The surface this antibody covers on ACR, a protein from Euryarchaeota, is made mostly of loops, with a short helical stretch alongside. It is rich in phenylalanine, with polar side chains and backbone groups among the rings.

Target sequence: MSSHDLSKMFDKLTYQRNFFELSRGLMFRKDITGSNEAYIFVLNRERKAAITMLFVFFSIDVIWLDSKFEVIDSKENVKSFSFHTGHKGKAKYFIEMPLGAIKKHKIKIGDKIIFPV

Starting antibody Fv: VH: QVQLVQSGAEVKKPGSSVKVSCKASGGTYIHYADSWVRQAPGQGLEYLGYIDNYNGITNYNEKFKGRVTITADKSTSTAYMELSSLRSEDTAVYYCARTDLGEDGKNGGLEVWGQGTMVTVSS VL: DVVMTQSPLSLPVTLGQPASISCRSSQSLSPSEGDAFLNWFQQRPGQSPRRLIYKASNRDSGVPDRFSGSGSGTDFTLKISRVEAEDVGVYYCMQMMYPPMTFGQGTKLEIK

In silico complex, binder last:
Amino acid sequence: MSSHDLSKMFDKLTYQRNFFELSRGLMFRKDITGSNEAYIFVLNRERKAAITMLFVFFSIDVIWLDSKFEVIDSKENVKSFSFHTGHKGKAKYFIEMPLGAIKKHKIKIGDKIIFPV
Amino acid sequence: QVQLVQSGAEVKKPGSSVKVSCKASGGTYIHYADSWVRQAPGQGLEYLGYIDNYNGITNYNEKFKGRVTITADKSTSTAYMELSSLRSEDTAVYYCARTDLGEDGKNGGLEVWGQGTMVTVSS
Amino acid sequence: DVVMTQSPLSLPVTLGQPASISCRSSQSLSPSEGDAFLNWFQQRPGQSPRRLIYKASNRDSGVPDRFSGSGSGTDFTLKISRVEAEDVGVYYCMQMMYPPMTFGQGTKLEIK
């Protein structure tokens, strides 16, 4: 089990917490790869969290975390105009990161993710 | 295969409203968006807006600001477009069109269209 | 709004000859990776639009291989290698990248 500190991995962390932010996700946003930023989605309870790429014009990497900040599932290369419902477990958080971040930082299932809550 | 069937033609007076329905049948996609496009007689295509079935988010063309409302009823697989304060310039065929999302990202949007609904606005 | 400009607006073609339709956008439709968010539609007389090409160059299922799309950035082309009688209609390009989605003016293809 490894620990990964998002503040050390990315130049900018953006939190999405309210209904409108969570619903919009990255729709119509600039490609986050160029700015080395990650988006942290905070759910009000542990649940399934499907990823929609409708009107997202770049690919991303995604990790899902439980309430103990442990990686419960991950998906690399989540493509524009796609929808992904299958992830393991129930998530309290999911992190949308630049394409390639999972491999670059060697993030694995069971790893601990550190970020300001 | 998804099929989109729209409500019948309407004749309306200026100043009134119209609500067009678009019912989907078939298909296996979990997430989709339904868009509305219109075509005035002899003219090109003009985008009105969409609704995302998964999160309920809508986006409207600012040209129609305040006059267009798009809704959906998941229980009946039906989307609706309502255009208010009708003018003669709103005389057009109104189409619904669907974007279905899959896990591989191969779709580019608006792959299935309804048959169209003629709305005529006259005194 | 992103302006989509088609050329020509009227395209008379002899049966069996090639046809080419140009579409130019006022902003780039190309992401940093992958195909541009530009679709092509055909509307036969009295019918709903039908998607032919998505993401600039990908042919929809059931669309004859005489139709092809190409281009990136701001310049896109739809080609028909050999025009057939059933190809009569109006062809529209459409961008899906910047709201509101916008269409070109249409190109009316006719048999001369």
């Amino acid at each position: 089990m490894s620990s990964h500190d998002l503040s050390k991995m990315f130049d900018k962390l953006t939190y999405q917490r309210n209904f409108f932010e969570l619903s919009r996700g990255l729709m119509f946003r600039k490609d986050i790869t160029g700015s080395n930023e990650a988006y942290i989605f905070v759910l009000n309870r542990e649940r399934k969290a499907a990823i929609t790429m409708l009107f997202v014009f770049f690919s991303i990497d995604v990790i899902w975390l439980d309430s103990k900040f442990e990686v419960i599932d991950s998906k690399e290369n989540v493509k524009s105009f796609s929808f992904h419902t299958g992830h393991k477990g129930k998530a309290k958080y999911f992190i949308e990161m630049p394409l390639g971040a999972i491999k670059k930082h060697k993030i694995k299932i069971g790893d601990k993710i550190i970020f300001p809550v | 295969q998804v099929q989109l069937v729209q409500s019948g033609a309407e004749v309306k007076k200026p100043g009134s409203s119209v609500k067009v329905s678009c019912k989907a049948s078939g298909g296996t996609y979990i997430h989709y968006a339904d868009s509305w496009v219109r075509q005035a007689p002899g003219q090109g295509l003009e985008y009105l807006g969409y609704i995302d079935n998964y999160n309920g988010i809508t986006n409207y063309n600012e040209k129609f600001k305040g006059r267009v409302t798009i809704t959906a009823d998941k229980s009946t697989s039906t989307a609706y477009m309502e255009l208010s304060s009708l003018r003669s310039e709103d005389t057009a065929v109104y189409y619904c069109a669907r974007t279905d999302l899959g896990e591989d990202g191969k779709n580019g949007g608006l792959e299935v269209w309804g048959q169209g609904t003629m709305v005529t606005v006259s005194s | 709004d992103v302006v989509m400009t088609q050329s020509p607006l009227s395209l008379p073609v002899t049966l069996g000859q090639p046809a080419s339709i140009s579409c130019r956008s006022s902003q780039s439709l190309s992401p940093s990776e992958g195909d541009a968010f530009l679709n092509w539609f055909q509307q036969r007389p009295g019918q709903s639009p039908r998607r032919l090409i998505y993401k600039a160059s990908n042919r929809d299922s059931g669309v004859p291989d005489r139709f092809s799309g190409s281009g990136s950035g701001t310049d896109f082309t739809l080609k028909i290698s050999r025009v057939e009688a059933e190809d009569v209609g109006v062809y529209y390009c459409m961008q899906m990248m910047y709201p509101p989605m916008t269409f070109g003016q249409g190109t009316k293809l006719e048999i001369k």

All structures and binding effects here come from computer modelling, and none has been measured. H: and L: mark the antibody's heavy and light chains, each numbered sequentially, and residues without a prefix belong to the target. Each variant is compared with the running best, initially the starting design.

## Variant 1: H:Gly102

In the third heavy-chain binding loop, H:Gly102 makes a backbone-to-backbone hydrogen bond with Phe83. What happens on changing H:glycine 102 to arginine?

Result: The substitution is predicted to impair binding severely. The antibody cannot be placed reliably on the target, so there are no new contacts to read. This loop, as it stands, may be unable to accommodate a long side chain.

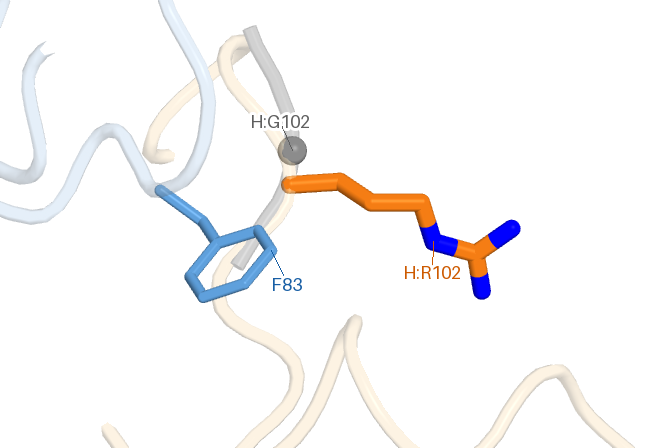
H:glycine 102 to arginine near Phe83, with the old side chain gray, the new one orange and target residues blue. Dashes in these pictures mark polar contacts in a single prediction; the discussion ignores those that don't recur across predictions.

## Variant 2: L:Pro31

L:Pro31, in the first light-chain loop, only grazes Phe57. What should we expect from L:proline 31 to asparagine?

Result: This variant outperforms the start in silico and becomes the running best. L:Asn31 hydrogen-bonds to the Phe57 backbone, and nearby L:Glu33 gains hydrogen bonds to the side chain and backbone of Ser59. Unlike proline, asparagine offers an amide that can pair with backbone, which probably helps seat the loop.

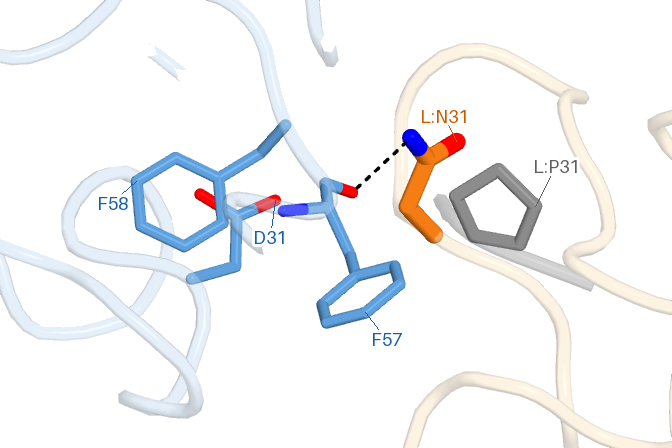
L:proline 31 to asparagine, with target Asp31, Phe57 and Phe58.

## Variant 3: H:Gly102

With L:Asn31 in place, H:Gly102 lightly brushes Phe81. How does H:glycine 102 to arginine fare in this setting?

Result: It underperforms the running best by a wide margin in silico. Again no dependable model of the complex emerges, suggesting that the light-chain change does nothing to accommodate arginine.

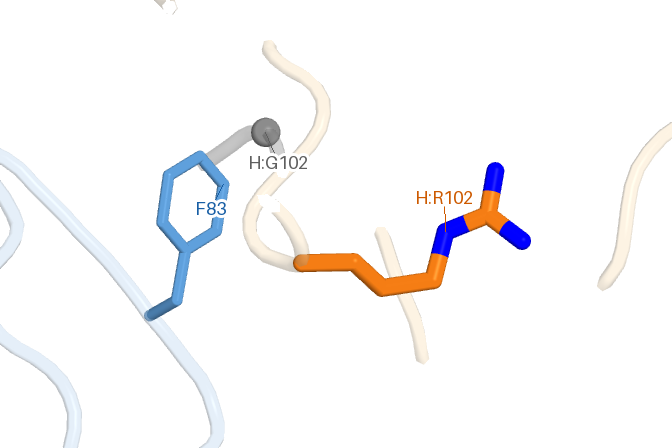
H:glycine 102 to arginine, with target Phe83.

## Variant 4: L:Ser32

L:Ser32 hydrogen-bonds to the target's Asp31. Does changing L:serine 32 to threonine, which adds a methyl group, matter?

Result: Predicted binding is essentially unchanged, and serine stays. Threonine keeps the bond and adds another through its backbone, but an extra bond to the same partner apparently buys little.

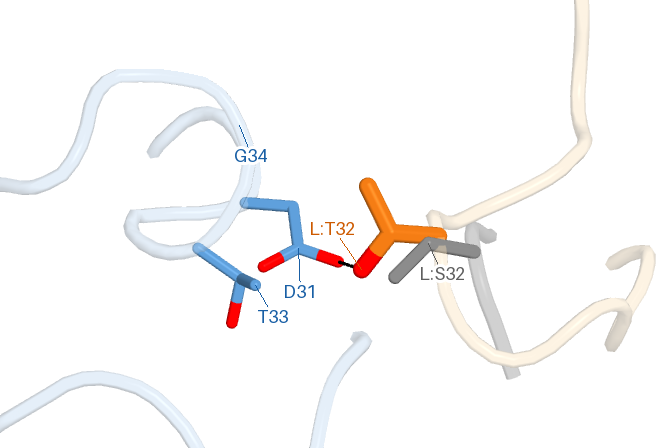
L:serine 32 to threonine, with target Asp31, Thr33 and Gly34.

## Variant 5: H:Ile57

H:Ile57, in the second heavy-chain loop, rests against Phe20 in the target's helical stretch. What follows from H:isoleucine 57 to leucine?

Result: The two perform alike in silico, so isoleucine remains. Leucine meets the same ring, suggesting that this hydrophobic contact accepts either branching pattern.

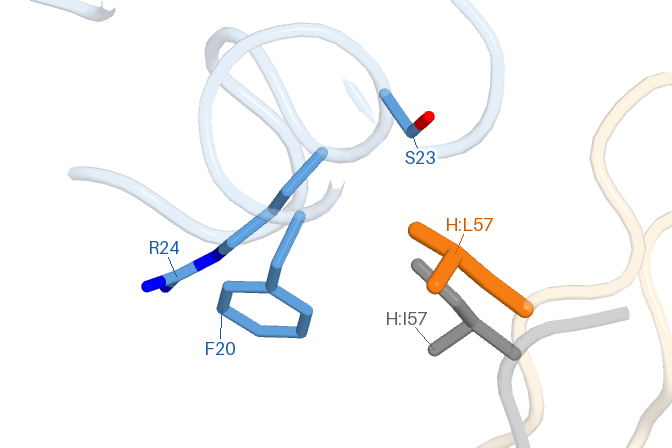
H:isoleucine 57 to leucine, with target Phe20, Ser23 and Arg24.

## Variant 6: H:Asp100

H:Asp100 sits in the third heavy-chain loop without any lasting contact with the target. What comes of H:aspartate 100 to leucine?

Result: The substitution is predicted to improve binding and is carried forward. Leucine has no steady target partner either, but H:Ala33 now meets Leu54 and L:Met96 meets Phe81, while L:Met101 leaves Phe28. The benefit is probably indirect, with the swap from a charged to a hydrophobic side chain altering how the loop settles.

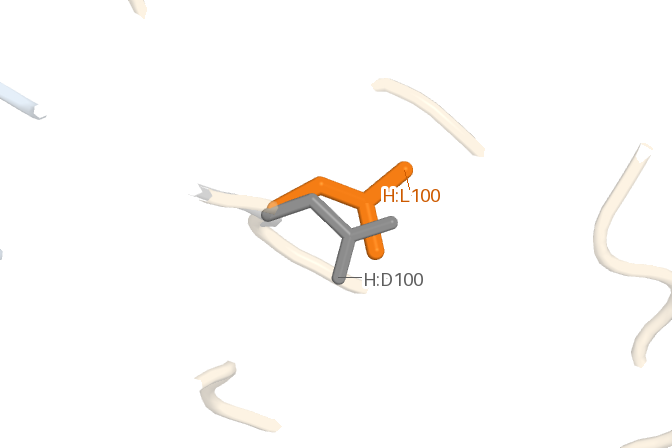
H:aspartate 100 to leucine, with no target residue near enough to show.

## Variant 7: H:Asn107

Further along that loop, H:Asn107 just reaches Phe81. How does the interface respond to H:asparagine 107 to phenylalanine?

Result: Computed binding holds level, and asparagine is retained. The new ring also only skims Phe81, so it seems poorly placed to stack against it.

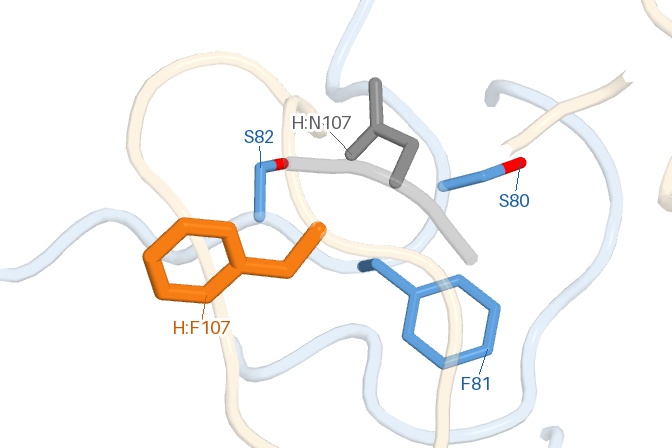
H:asparagine 107 to phenylalanine, with target Ser80, Phe81 and Ser82.

## Variant 8: H:His31

H:His31, in the first heavy-chain loop, hydrogen-bonds to Thr52 and lies against Thr52, Leu54 and Phe83. What does H:histidine 31 to glutamine do?

Result: The variant roughly matches the running best in silico and is set aside. Glutamine keeps the Thr52 bond and the Phe83 contact while giving up the other packing. Those two interactions may be enough here.

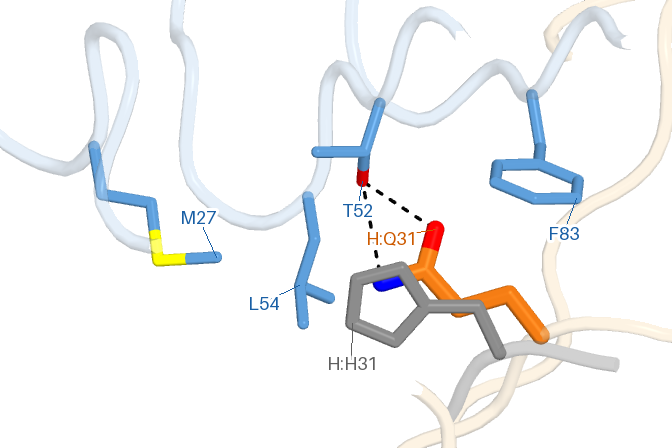
H:histidine 31 to glutamine, with target Met27, Thr52, Leu54 and Phe83.

## Variant 9: L:Phe37

L:Phe37, in the first light-chain loop, nestles against Phe57, Ser80 and Phe81. What if we enlarge the ring, changing L:phenylalanine 37 to tryptophan?

Result: There is no clear change in predicted binding, so phenylalanine stays. Tryptophan keeps all three contacts and adds a hydrogen bond to the Phe57 backbone. The aromatic packing common to both is probably what counts.

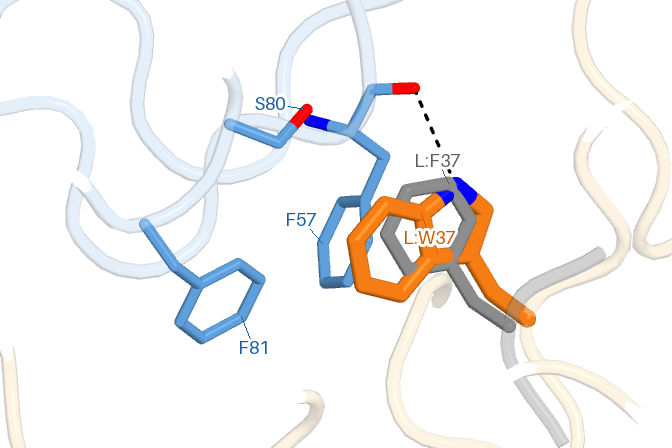
L:phenylalanine 37 to tryptophan, with target Phe57, Ser80 and Phe81.

## Variant 10: L:Asn31

L:Asn31 hydrogen-bonds to the backbone of Phe57, in an aromatic stretch of the target. How does L:asparagine 31 to leucine compare?

Result: Leucine is predicted to impair binding and is dropped. It lies against Phe57 and Phe58, but its side chain cannot make the hydrogen bond. L:Glu33 also loses its bond to the Ser59 backbone and its contact with Leu99. Since proline and leucine both trail asparagine, this position seems to need a polar partner for the backbone, despite the rings nearby.

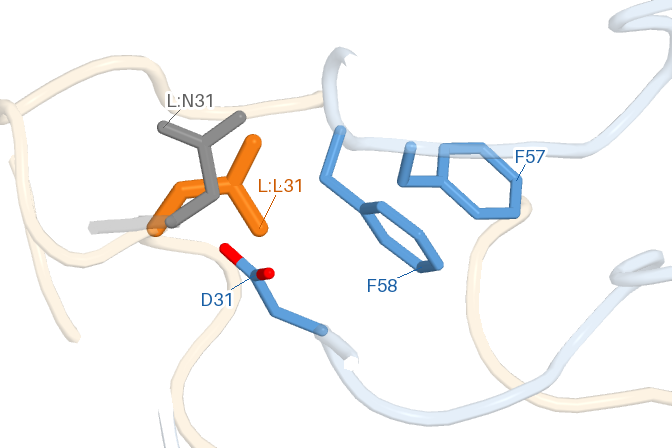
L:asparagine 31 to leucine, with target Asp31, Phe57 and Phe58.

## Variant 11: L:Ser32

L:Ser32 still holds its hydrogen bond to the target's Asp31. What is the effect of L:serine 32 to histidine?

Result: In silico the change is about neutral, and serine is kept. Histidine leans against Asp31 without the hydrogen bond. Either that bond contributes little or the new contact makes up for it.

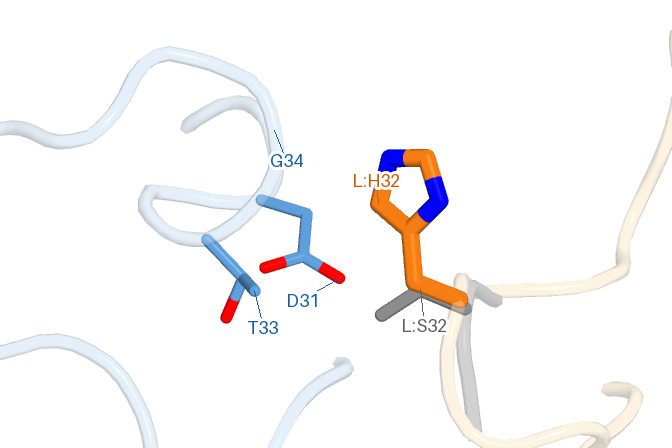
L:serine 32 to histidine, with target Asp31, Thr33 and Gly34.

## Variant 12: H:Gly102

In the running best, which carries L:Asn31 and H:Leu100, H:Gly102 makes glancing contact with Phe81, Ser82 and Phe83. What do we get from H:glycine 102 to arginine?

Result: Here arginine outperforms glycine in silico and joins the running best. Its backbone hydrogen-bonds to that of Phe81. H:Ile30 and H:Leu101 gain contact with Thr52, and H:Thr99 with Phe55, although some packing is lost, including H:His31 against Phe83.

Only H:Leu100 separates this sequence from variant 3, so the predicted benefit depends on that neighbor. Leucine plausibly lets the loop adopt a shape that accommodates arginine. No salt bridge to the target appears, so the contacts give no reason to credit the positive charge.

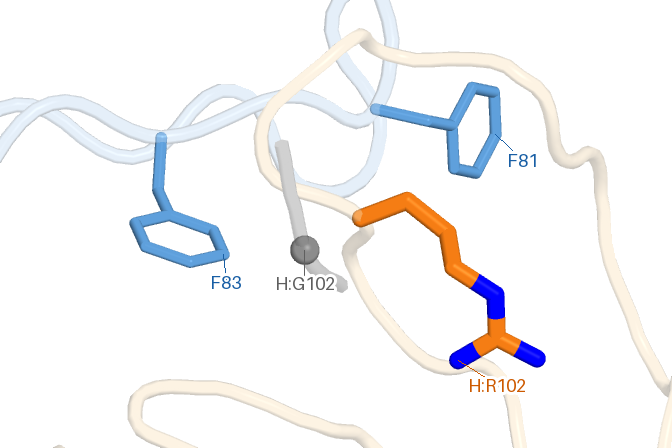
H:glycine 102 to arginine, with target Phe81 and Phe83.

## Variant 13: L:Met96

L:Met96, in the third light-chain loop, presses against Phe55 and Phe57. Where does L:methionine 96 to threonine leave the design?

Result: It underperforms in silico, and methionine remains. Threonine makes only faint contact with Phe28, Phe55, Phe57 and Phe81, and several heavy-chain contacts shift. Its short, polar side chain probably cannot fill the space among these rings.

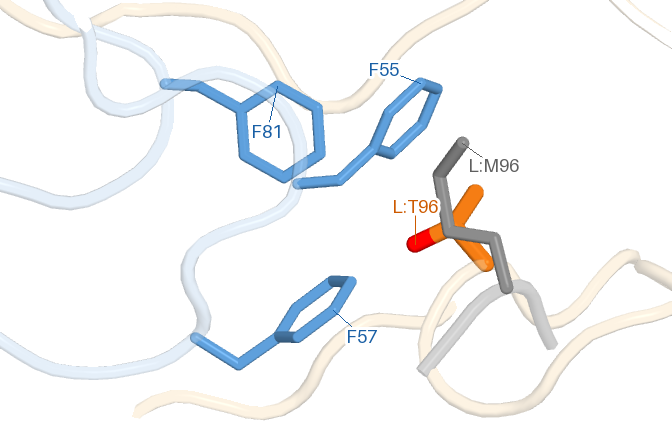
L:methionine 96 to threonine, with target Phe55, Phe57 and Phe81.

## Variant 14: H:Gly105

H:Gly105, in the third heavy-chain loop, passes lightly over Ser80, Phe81 and Ser82. What might H:glycine 105 to valine bring?

Result: Valine is predicted to impair binding greatly, so glycine stays. The new residue merely grazes Phe81, while the H:Arg102 bond to Phe81 disappears, along with the contacts of H:Ile30 with Thr52 and H:Thr99 with Phe55. A branched side chain likely disturbs a loop shape that glycine permits.

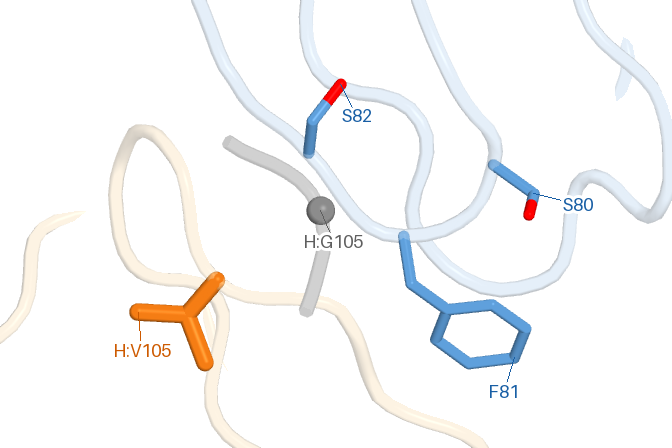
H:glycine 105 to valine, with target Ser80, Phe81 and Ser82.

## Variant 15: L:Met96

L:Met96 reaches Phe55 and Phe57 with a flexible, unbranched side chain. How about L:methionine 96 to tryptophan?

Result: This variant underperforms heavily in silico and is not kept. Tryptophan contacts Phe57 and Phe81 but gives up Phe55, and the hydrogen bonds from H:Arg102 to Phe81 and L:Ser32 to Asp31 are lost. Taken with threonine, this suggests a space that needs hydrophobic reach but cannot take a broad, rigid ring.

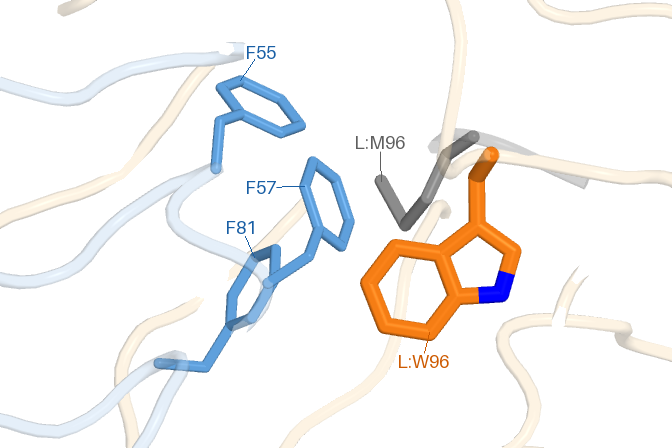
L:methionine 96 to tryptophan, with target Phe55, Phe57 and Phe81.

## Variant 16: H:Asn107

H:Asn107 remains in marginal contact with Phe81. What happens with H:asparagine 107 to proline?

Result: Proline is predicted to impair binding sharply, and asparagine stays. The contact with Phe81 is still marginal, but heavy-chain packing rearranges: some contacts form, while H:Ile30 loses Thr52 and both H:His31 and H:Thr99 lose Leu54. Since phenylalanine is tolerated in variant 7, proline's constraint on the backbone is the likelier cause than the missing amide.

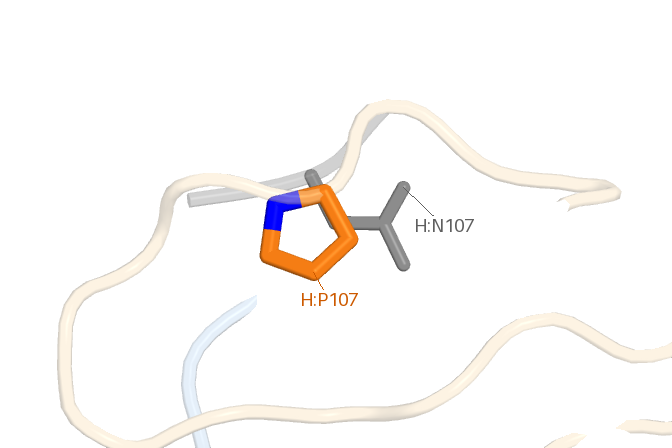
H:asparagine 107 to proline, with no target residue near enough to show.

## The overall best

Variant 12 ranks highest and far outperforms the start in silico. It combines L:proline 31 to asparagine, H:aspartate 100 to leucine and H:glycine 102 to arginine.

Its sequence: VH: QVQLVQSGAEVKKPGSSVKVSCKASGGTYIHYADSWVRQAPGQGLEYLGYIDNYNGITNYNEKFKGRVTITADKSTSTAYMELSSLRSEDTAVYYCARTLLREDGKNGGLEVWGQGTMVTVSS VL: DVVMTQSPLSLPVTLGQPASISCRSSQSLSNSEGDAFLNWFQQRPGQSPRRLIYKASNRDSGVPDRFSGSGSGTDFTLKISRVEAEDVGVYYCMQMMYPPMTFGQGTKLEIK

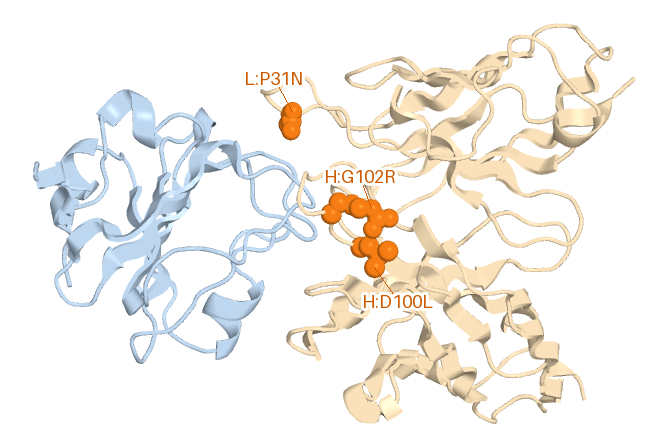
The whole final complex, with the target pale blue, the antibody pale orange and side chains that differ from the start as orange spheres.

## What this target wants

The predictions favor hydrophobic cover for the target's aromatic loops. H:Leu101 spans Thr52, Leu54 and Phe81 through Phe83, while H:Tyr50 meets Phe28 and Phe55, though neither position is varied here. L:Met96 suits Phe55 and Phe57 with its flexible reach. Either phenylalanine or tryptophan serves at L:37, and either isoleucine or leucine at H:57.

They also favor hydrogen bonds to the target's backbone: asparagine at L:31 for Phe57, supported by L:Glu33 at Ser59, and arginine at H:102 pairing backbones with Phe81, provided H:Leu100 accompanies it. Histidine and glutamine at H:31 both satisfy Thr52, and L:32 accepts serine, threonine or histidine.

The predictions argue against leucine or proline at L:31, a short polar or bulky aromatic residue at L:96, and H:Arg102 alongside H:Asp100. They also disfavor valine at H:105 and proline at H:107, where residues that hardly meet the target appear to shape the loop that does.